Redesigning a minibinder against the bacterial transcription elongation factor GreAB

Target sequence: MNKHTLLKAILAALQAELQTYVRAAKSARAEATDEQSRAENKYDTRGLEASYLAAGQARQVVELEAAIAAFEALPVRKFGPGEVIGLGALVELEQGGERMFYFIGPSAGGTEAKCGKQDVLVITPQSPLGGQLQGRKQGDWLNLTLGGKQRRAHVVAVG

Starting binder sequence: MDEILEFLYQEFLKILKERNLTEKEKEIRRFAIYYFKTYFYNKPNIEYLEKFIYYLRKFLELQ

This is the structural model for those sequences.
Amino acid sequence: MNKHTLLKAILAALQAELQTYVRAAKSARAEATDEQSRAENKYDTRGLEASYLAAGQARQVVELEAAIAAFEALPVRKFGPGEVIGLGALVELEQGGERMFYFIGPSAGGTEAKCGKQDVLVITPQSPLGGQLQGRKQGDWLNLTLGGKQRRAHVVAVG
Amino acid sequence: MDEILEFLYQEFLKILKERNLTEKEKEIRRFAIYYFKTYFYNKPNIEYLEKFIYYLRKFLELQ
Repeated sequence: MNKHTLLKAILAALQAELQTYVRAAKSARAEATDEQSRAENKYDTRGLEASYLAAGQARQVVELEAAIAAFEALPVRKFGPGEVIGLGALVELEQGGERMFYFIGPSAGGTEAKCGKQDVLVITPQSPLGGQLQGRKQGDWLNLTLGGKQRRAHVVAVG
Repeated sequence: MDEILEFLYQEFLKILKERNLTEKEKEIRRFAIYYFKTYFYNKPNIEYLEKFIYYLRKFLELQ
């Protein structure tokens, strides 16, 4: 898997997600304003709920913009078999016969991107999943916690 | 805590599979998905788990 192609796919996914939240924030803001202009009693909560959603979506827009900048600034590097997993690593895990690809990114954990036929999930070093991978290297086995259950996982490759 | 986290993980998987959603339901699900993914893949702040629960409840209320 080519890392330049992967980073372009991640950035494209972030841009698409950004546009989704921009549209949603505009719609929620318009709904909040309309509800407030129609509300004649102080206890009508529909305008307040719409305002809460608009504020949440605005925060997500700001976070996505910062994430795009962080990924644009991220140096492309390759990790060898003896190198420990850290920021910028592409990790192939095997769990129960299934192969999964994780990219250790500076932010925006949870972003999914397709690179060729492979789905890649961005995770951060600070996340529960990313933290369990920090310091591991190709060939390692670990008991990976996802949700509330541990599952045995094998670090097949680090690139 | 592990039982609670497993329950929430299973609820997350269920809402990902929901079909024929209204636009409002899609919007609420998007927030629930965002906060769940933020907790497990981005930043494990308990606030994000709490927000996931909030939006999950809102989603179920629309159903």

Every structure and outcome here reflects how a predictive model saw the interface, and none was measured at the bench.

Mutant 1. L5F, in the binder's first helix, ranked worse than the starting design, which remained the parent. The leucine had only grazed G147 and G148 in a target loop. With phenylalanine, the binder could no longer be placed reliably. The ring may have been too bulky, though such faint contacts say little about the cause.

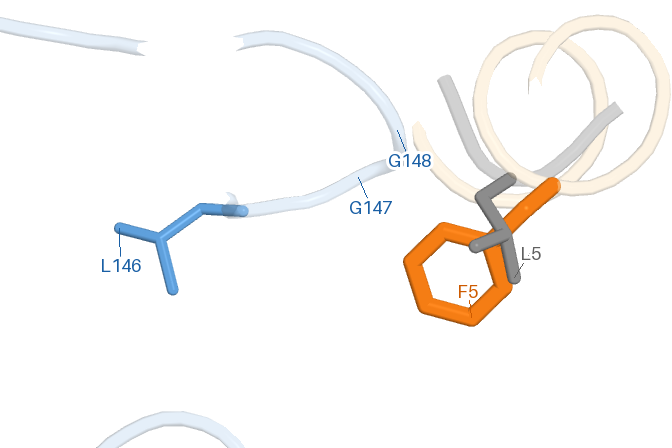
The L5F edit near target L146, G147 and G148, with the old side chain in gray, the new one in orange and target residues in blue. In every panel, a dashed line is a polar contact in that particular model; the description keeps to bonds found in a majority of the models.

Mutant 2. Y41Q, in the second helix, was predicted to destabilize the complex severely. The tyrosine had rested against target G109, G110, L121, I123 and L129, with backbone hydrogen bonds to T124 and S127. Glutamine gave no dependable pose, plausibly because a flexible polar chain covers glycine backbone and greasy side chains less well than a flat ring.

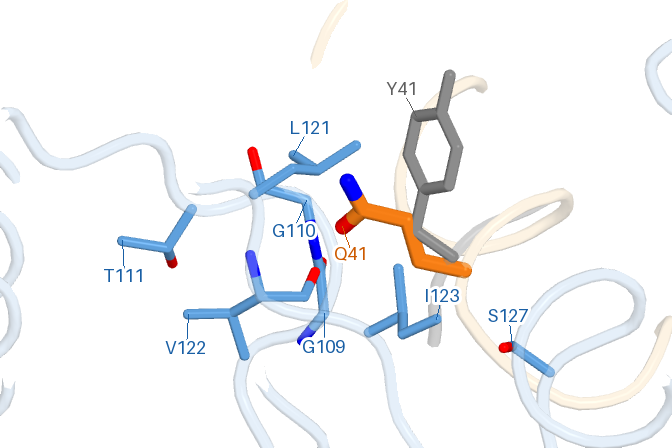
Y41Q laid onto the parent's pose, near target G109, G110, L121 and I123.

Mutant 3. P44M, in the loop after that helix, underperformed in silico. The proline had sat against target Q126 and P128, whereas the methionine mutant's position was uncertain. Proline offers a compact surface and restrains the backbone, and methionine may have given up both advantages.

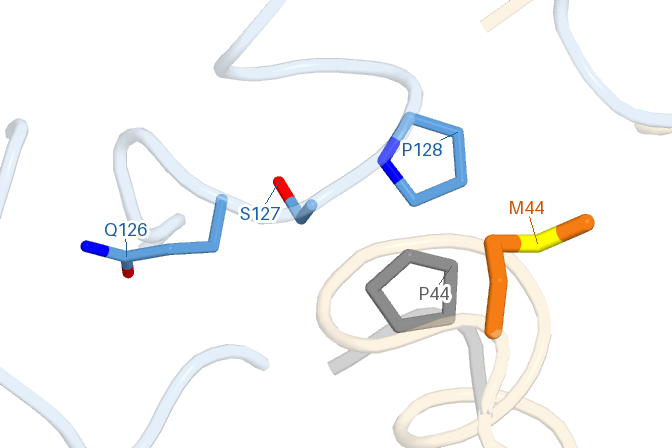
P44M laid onto the parent's pose, beside target Q126, S127 and P128.

Mutant 4. Y41T ranked far worse than the parent, and again no trustworthy pose emerged. Threonine has a hydroxyl, as tyrosine does, but it probably lacked the reach and surface to span the target from G109 and G110 to L121 and I123.

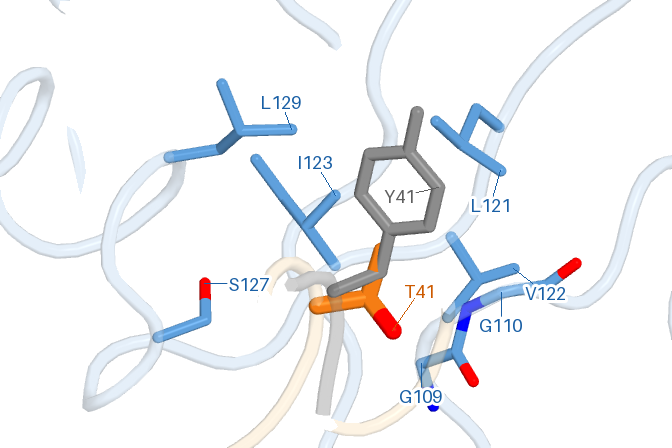
Y41T among target G109, G110, L121 and I123.

Mutant 5. Y55L, in the third helix, was expected to reduce affinity sharply. The tyrosine had merely brushed target L53, yet with leucine the docking became uncertain. The contacts did not explain so large a loss. The ring may have been supporting the binder's own fold.

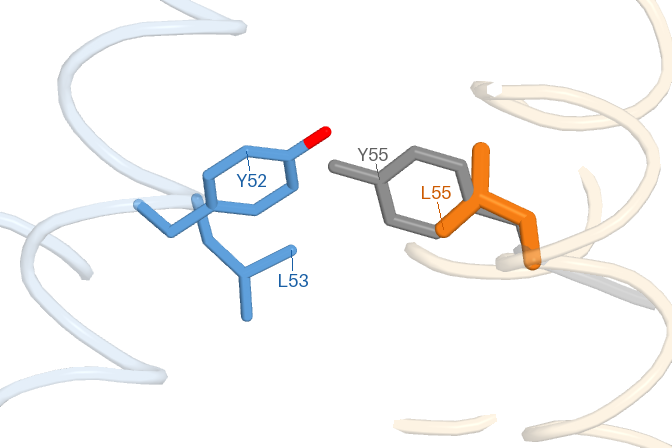
Y55L laid onto the parent's pose, near target Y52 and L53.

Mutant 6. N42V, at the end of the second helix, underperformed badly in silico. The asparagine had lain against target G109 and made a backbone hydrogen bond to T124, while valine left the complex poorly defined. Asparagine tolerates the unusual backbone angles found where helices end, and a branched valine may have resisted them.

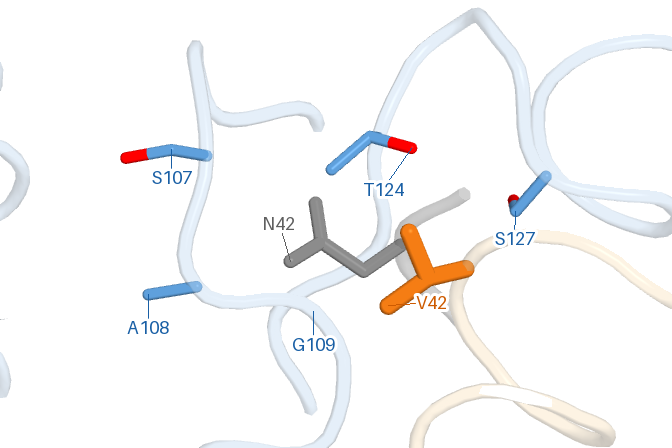
N42V beside target G109, T124 and S127.

Mutant 7. F31Q, midway along the second helix, ranked better and became the parent. The phenylalanine had covered target L53, G56, Q57 and Q60. Glutamine kept the L53 contact and hydrogen-bonded to Q60, suggesting that this partly polar helix face preferred an amide partner. The gain came even though binder Y41 lost its links to target S127 and L129.

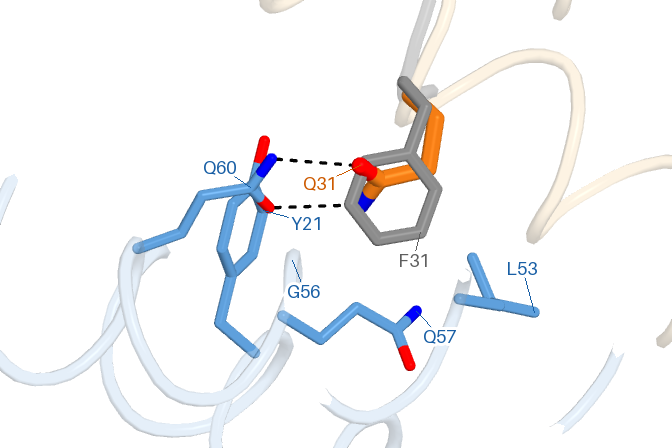
F31Q facing target L53, G56, Q57 and Q60.

Mutant 8. Y41L was predicted to destabilize the complex greatly. In the new parent, the tyrosine still met target G109, G110, L121 and I123 and paired its backbone with T124. Leucine yielded no credible pose, so hydrophobicity alone was apparently insufficient. The ring's length and flatness probably mattered too.

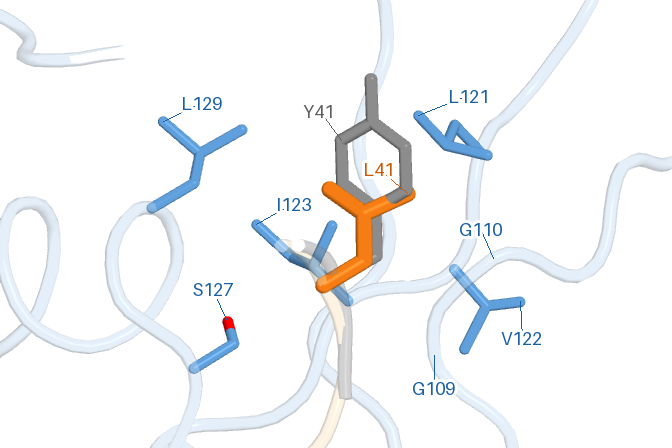
Y41L among target G109, G110, L121 and I123.

Mutant 9. K24F, early in the second helix, outperformed the parent in silico and was carried forward. The lysine had no consistent partner in the parent's complex. Phenylalanine lightly touched target E49 and L53, and binder Y41 picked up target L146. Extra nonpolar surface near L53 may have helped, although the new contacts were tenuous.

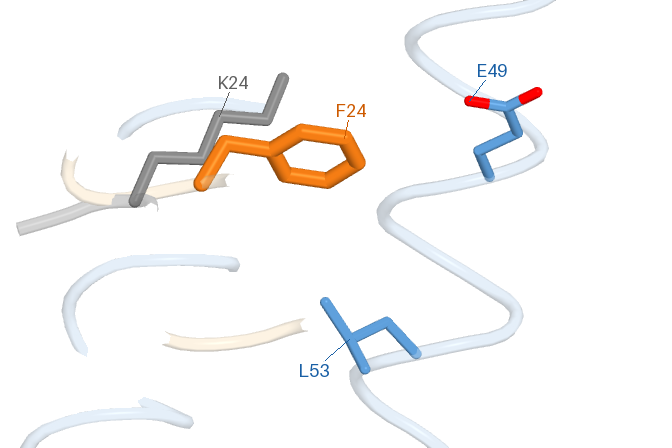
K24F near target E49 and L53.

Mutant 10. Y35I, also in the second helix, ranked far worse. The tyrosine had hydrogen-bonded to target R59 and Q60, and the isoleucine mutant could not be positioned with confidence. Isoleucine has neither the reach nor a polar group for those partners, though losing the ring's bulk could also have contributed.

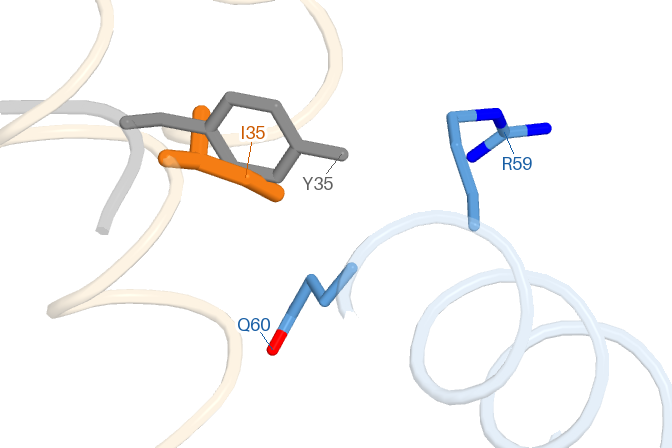
Y35I near target R59 and Q60.

Mutant 11. K43T, in the loop after the second helix, was expected to enhance affinity and joined the parent. Neither lysine nor threonine made lasting contact with the target, and binder Y41 lost its contact with target L146. The contacts therefore left this gain unexplained.

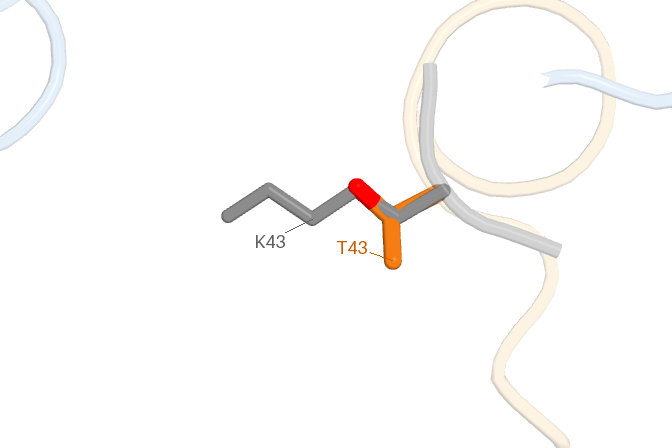
K43T, with no target residue close enough to be drawn.

Mutant 12. E6K, in the first helix, ranked level with the parent and was not kept. The glutamate had leaned on target G148 and K149 and hydrogen-bonded to the G148 backbone. Lysine only skimmed G147 through K149, and binder Y9 lost target L146. Since even a charge reversal made little difference, the glutamate's contacts seemed dispensable.

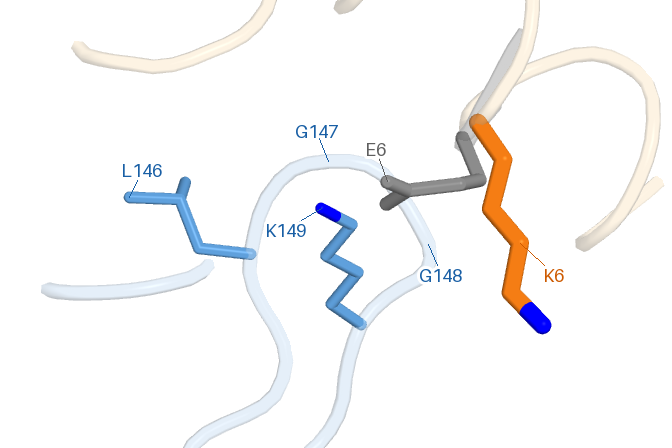
E6K beside the target loop spanning L146 to K149.

Mutant 13. N42G + F52L, at the end of the second helix and within the third, underperformed in silico. Glycine kept the backbone bond to target T124 and added one to S127, but gave up the G109 contact. Position 52 had no steady target partner with either side chain. Elsewhere, binder E27 and K51 gained target L53 and Y52, respectively, while binder E6 and Y9 lost links to the target's L146 to G148 stretch. Neither edit could be blamed alone.

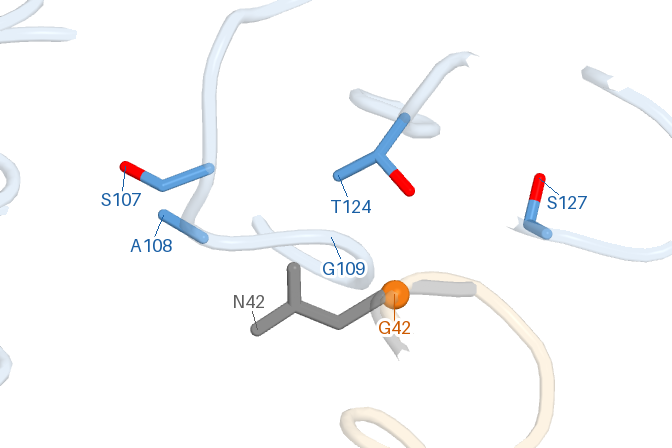
The N42G edit beside target G109, T124 and S127.

Mutant 14. E27N + Y34W, both in the second helix, was predicted to stabilize the complex and became the parent. Position 27 exchanged a hydrogen bond to target Q57 for glancing contacts around A24, A28, L53 and Q57. Tryptophan lost the tyrosine's hydrogen bond to target E63 but spread over Y21, Q60, E63 and L64. Binder F24 and I28 settled against target L53, while binder Y35 lost its bond to Q60 and binder K37 its salt bridge to E112. Broader nonpolar burial may have outweighed the lost polar links, but the two edits were never tested separately.

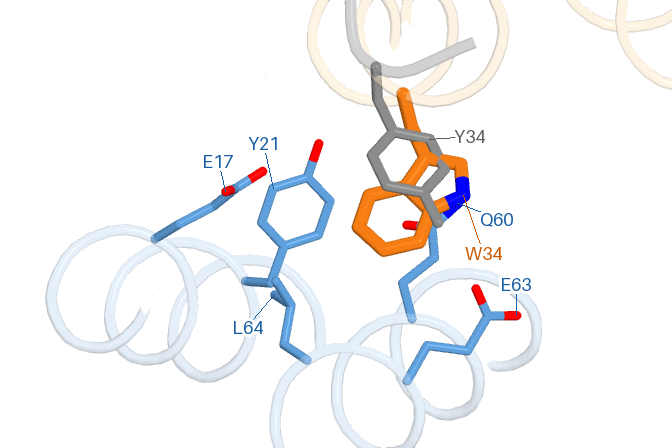
The Y34W edit facing target Y21, Q60, E63 and L64.

Mutant 15. R30P, inside the second helix, was expected to reduce affinity greatly. The arginine had lain along target T20 and A24, with a backbone hydrogen bond to Y21. Proline kept that bond and touched Y21 but lost T20 and A24, and binder F24 slipped off target L53. Some contacts formed elsewhere, so the likelier problem was the helix itself, since proline lacks the amide hydrogen that helical bonding needs.

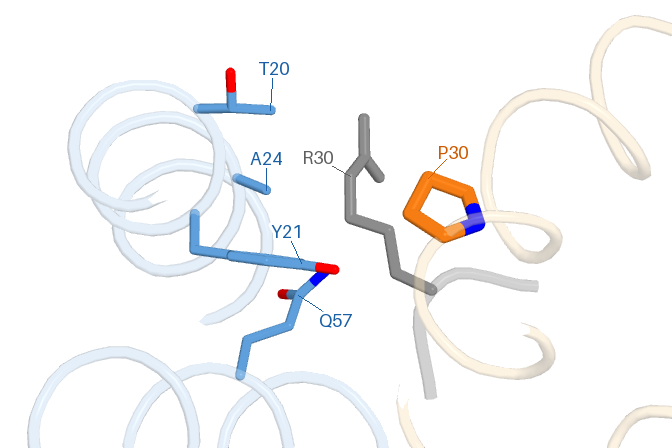
R30P near target T20, Y21 and A24.

Mutant 16. P44W, in the loop, ranked worse. Tryptophan kept the proline's contact with target P128 and added S127, while binder F24 and N27 gained target A50 and A24, respectively. However, binder N42 lost its backbone bond to target S127, and binder E6 lost one to G147. As with methionine, a larger side chain apparently could not replace proline's control of the loop.

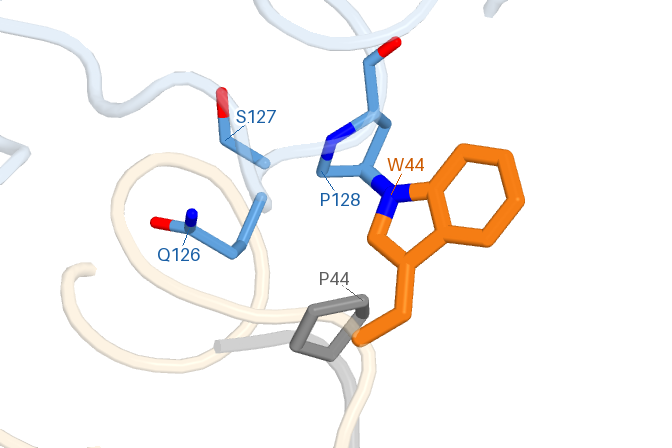
P44W beside target Q126, S127 and P128.

Mutant 17. R30L outperformed the parent in silico and replaced it. Leucine preserved the arginine's T20 contact and backbone bond to Y21 on the target, and traded A24 for a place against Y21. Nearby, binder N27 closed in on target A24, and binder Q31 gained a hydrogen bond to target Q57. Unlike proline, leucine favors helices, and its compact nonpolar chain probably suited this patch better than a long charged one.

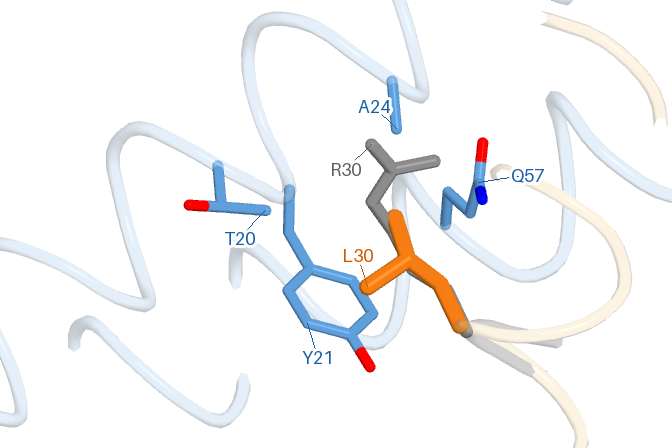
R30L near target T20, Y21, A24 and Q57.

Mutant 18. Y41V was predicted to destabilize the complex, so the parent stood. Valine retained only target G110, losing G109, L121, I123 and the backbone pairing with T124. Binder N42 also lost its backbone bonds to target T124 and S127, and binder Y9 lost G147. This suggested that the tyrosine both filled its own site and held neighboring backbone in place.

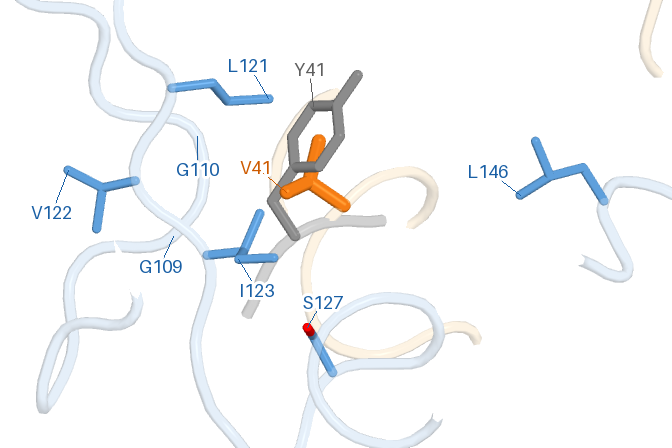
Y41V among target G109, G110, L121 and I123.

The best design was mutant 17, carrying K24F + E27N + R30L + F31Q + Y34W + K43T. It ranked far better than the start, and its interface was predicted with confidence.

Final binder sequence: MDEILEFLYQEFLKILKERNLTEFEKNIRLQAIWYFKTYFYNTPNIEYLEKFIYYLRKFLELQ

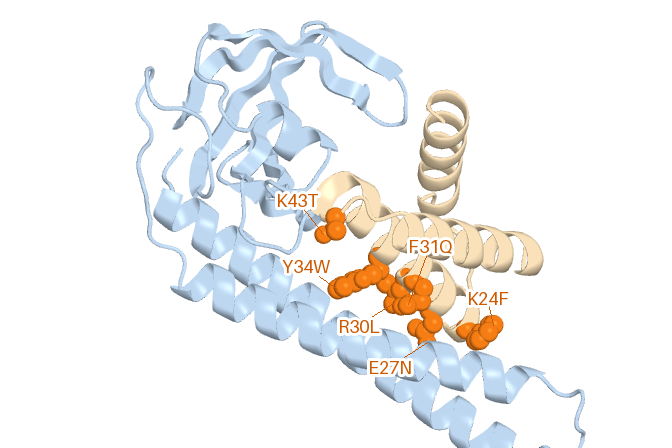
The final complex, with the target in pale blue, the binder in pale orange and the side chains that differ from the start as orange spheres.

The predictions favored a binder whose second helix joined two regions of the target. At the target's strands and loops, they favored tyrosine at binder position 41, covering G109, G110, L121 and I123. Glutamine, threonine, leucine and valine all ranked below it. Asparagine at 42 and proline at 44 were preferred alongside it, with backbone bonds to target T124 and S127 and a contact with P128.

Along the target's helices, the predictions favored nonpolar cover with a well-placed amide: phenylalanine at binder position 24 near target R46 and L53, leucine at 30 against T20 and Y21, and glutamine at 31 bonding to Q57 and Q60. Tryptophan at 34, over target Y21 and L64, was favored together with asparagine at 27. Threonine at 43 helped for no visible reason, and position 6 tolerated either charge.

The edits to avoid, by these predictions, were proline at binder position 30, valine at 42, large side chains at 44, phenylalanine at 5, and the aliphatic replacements tried for Y35 and Y55, the latter despite its scant contact with the target.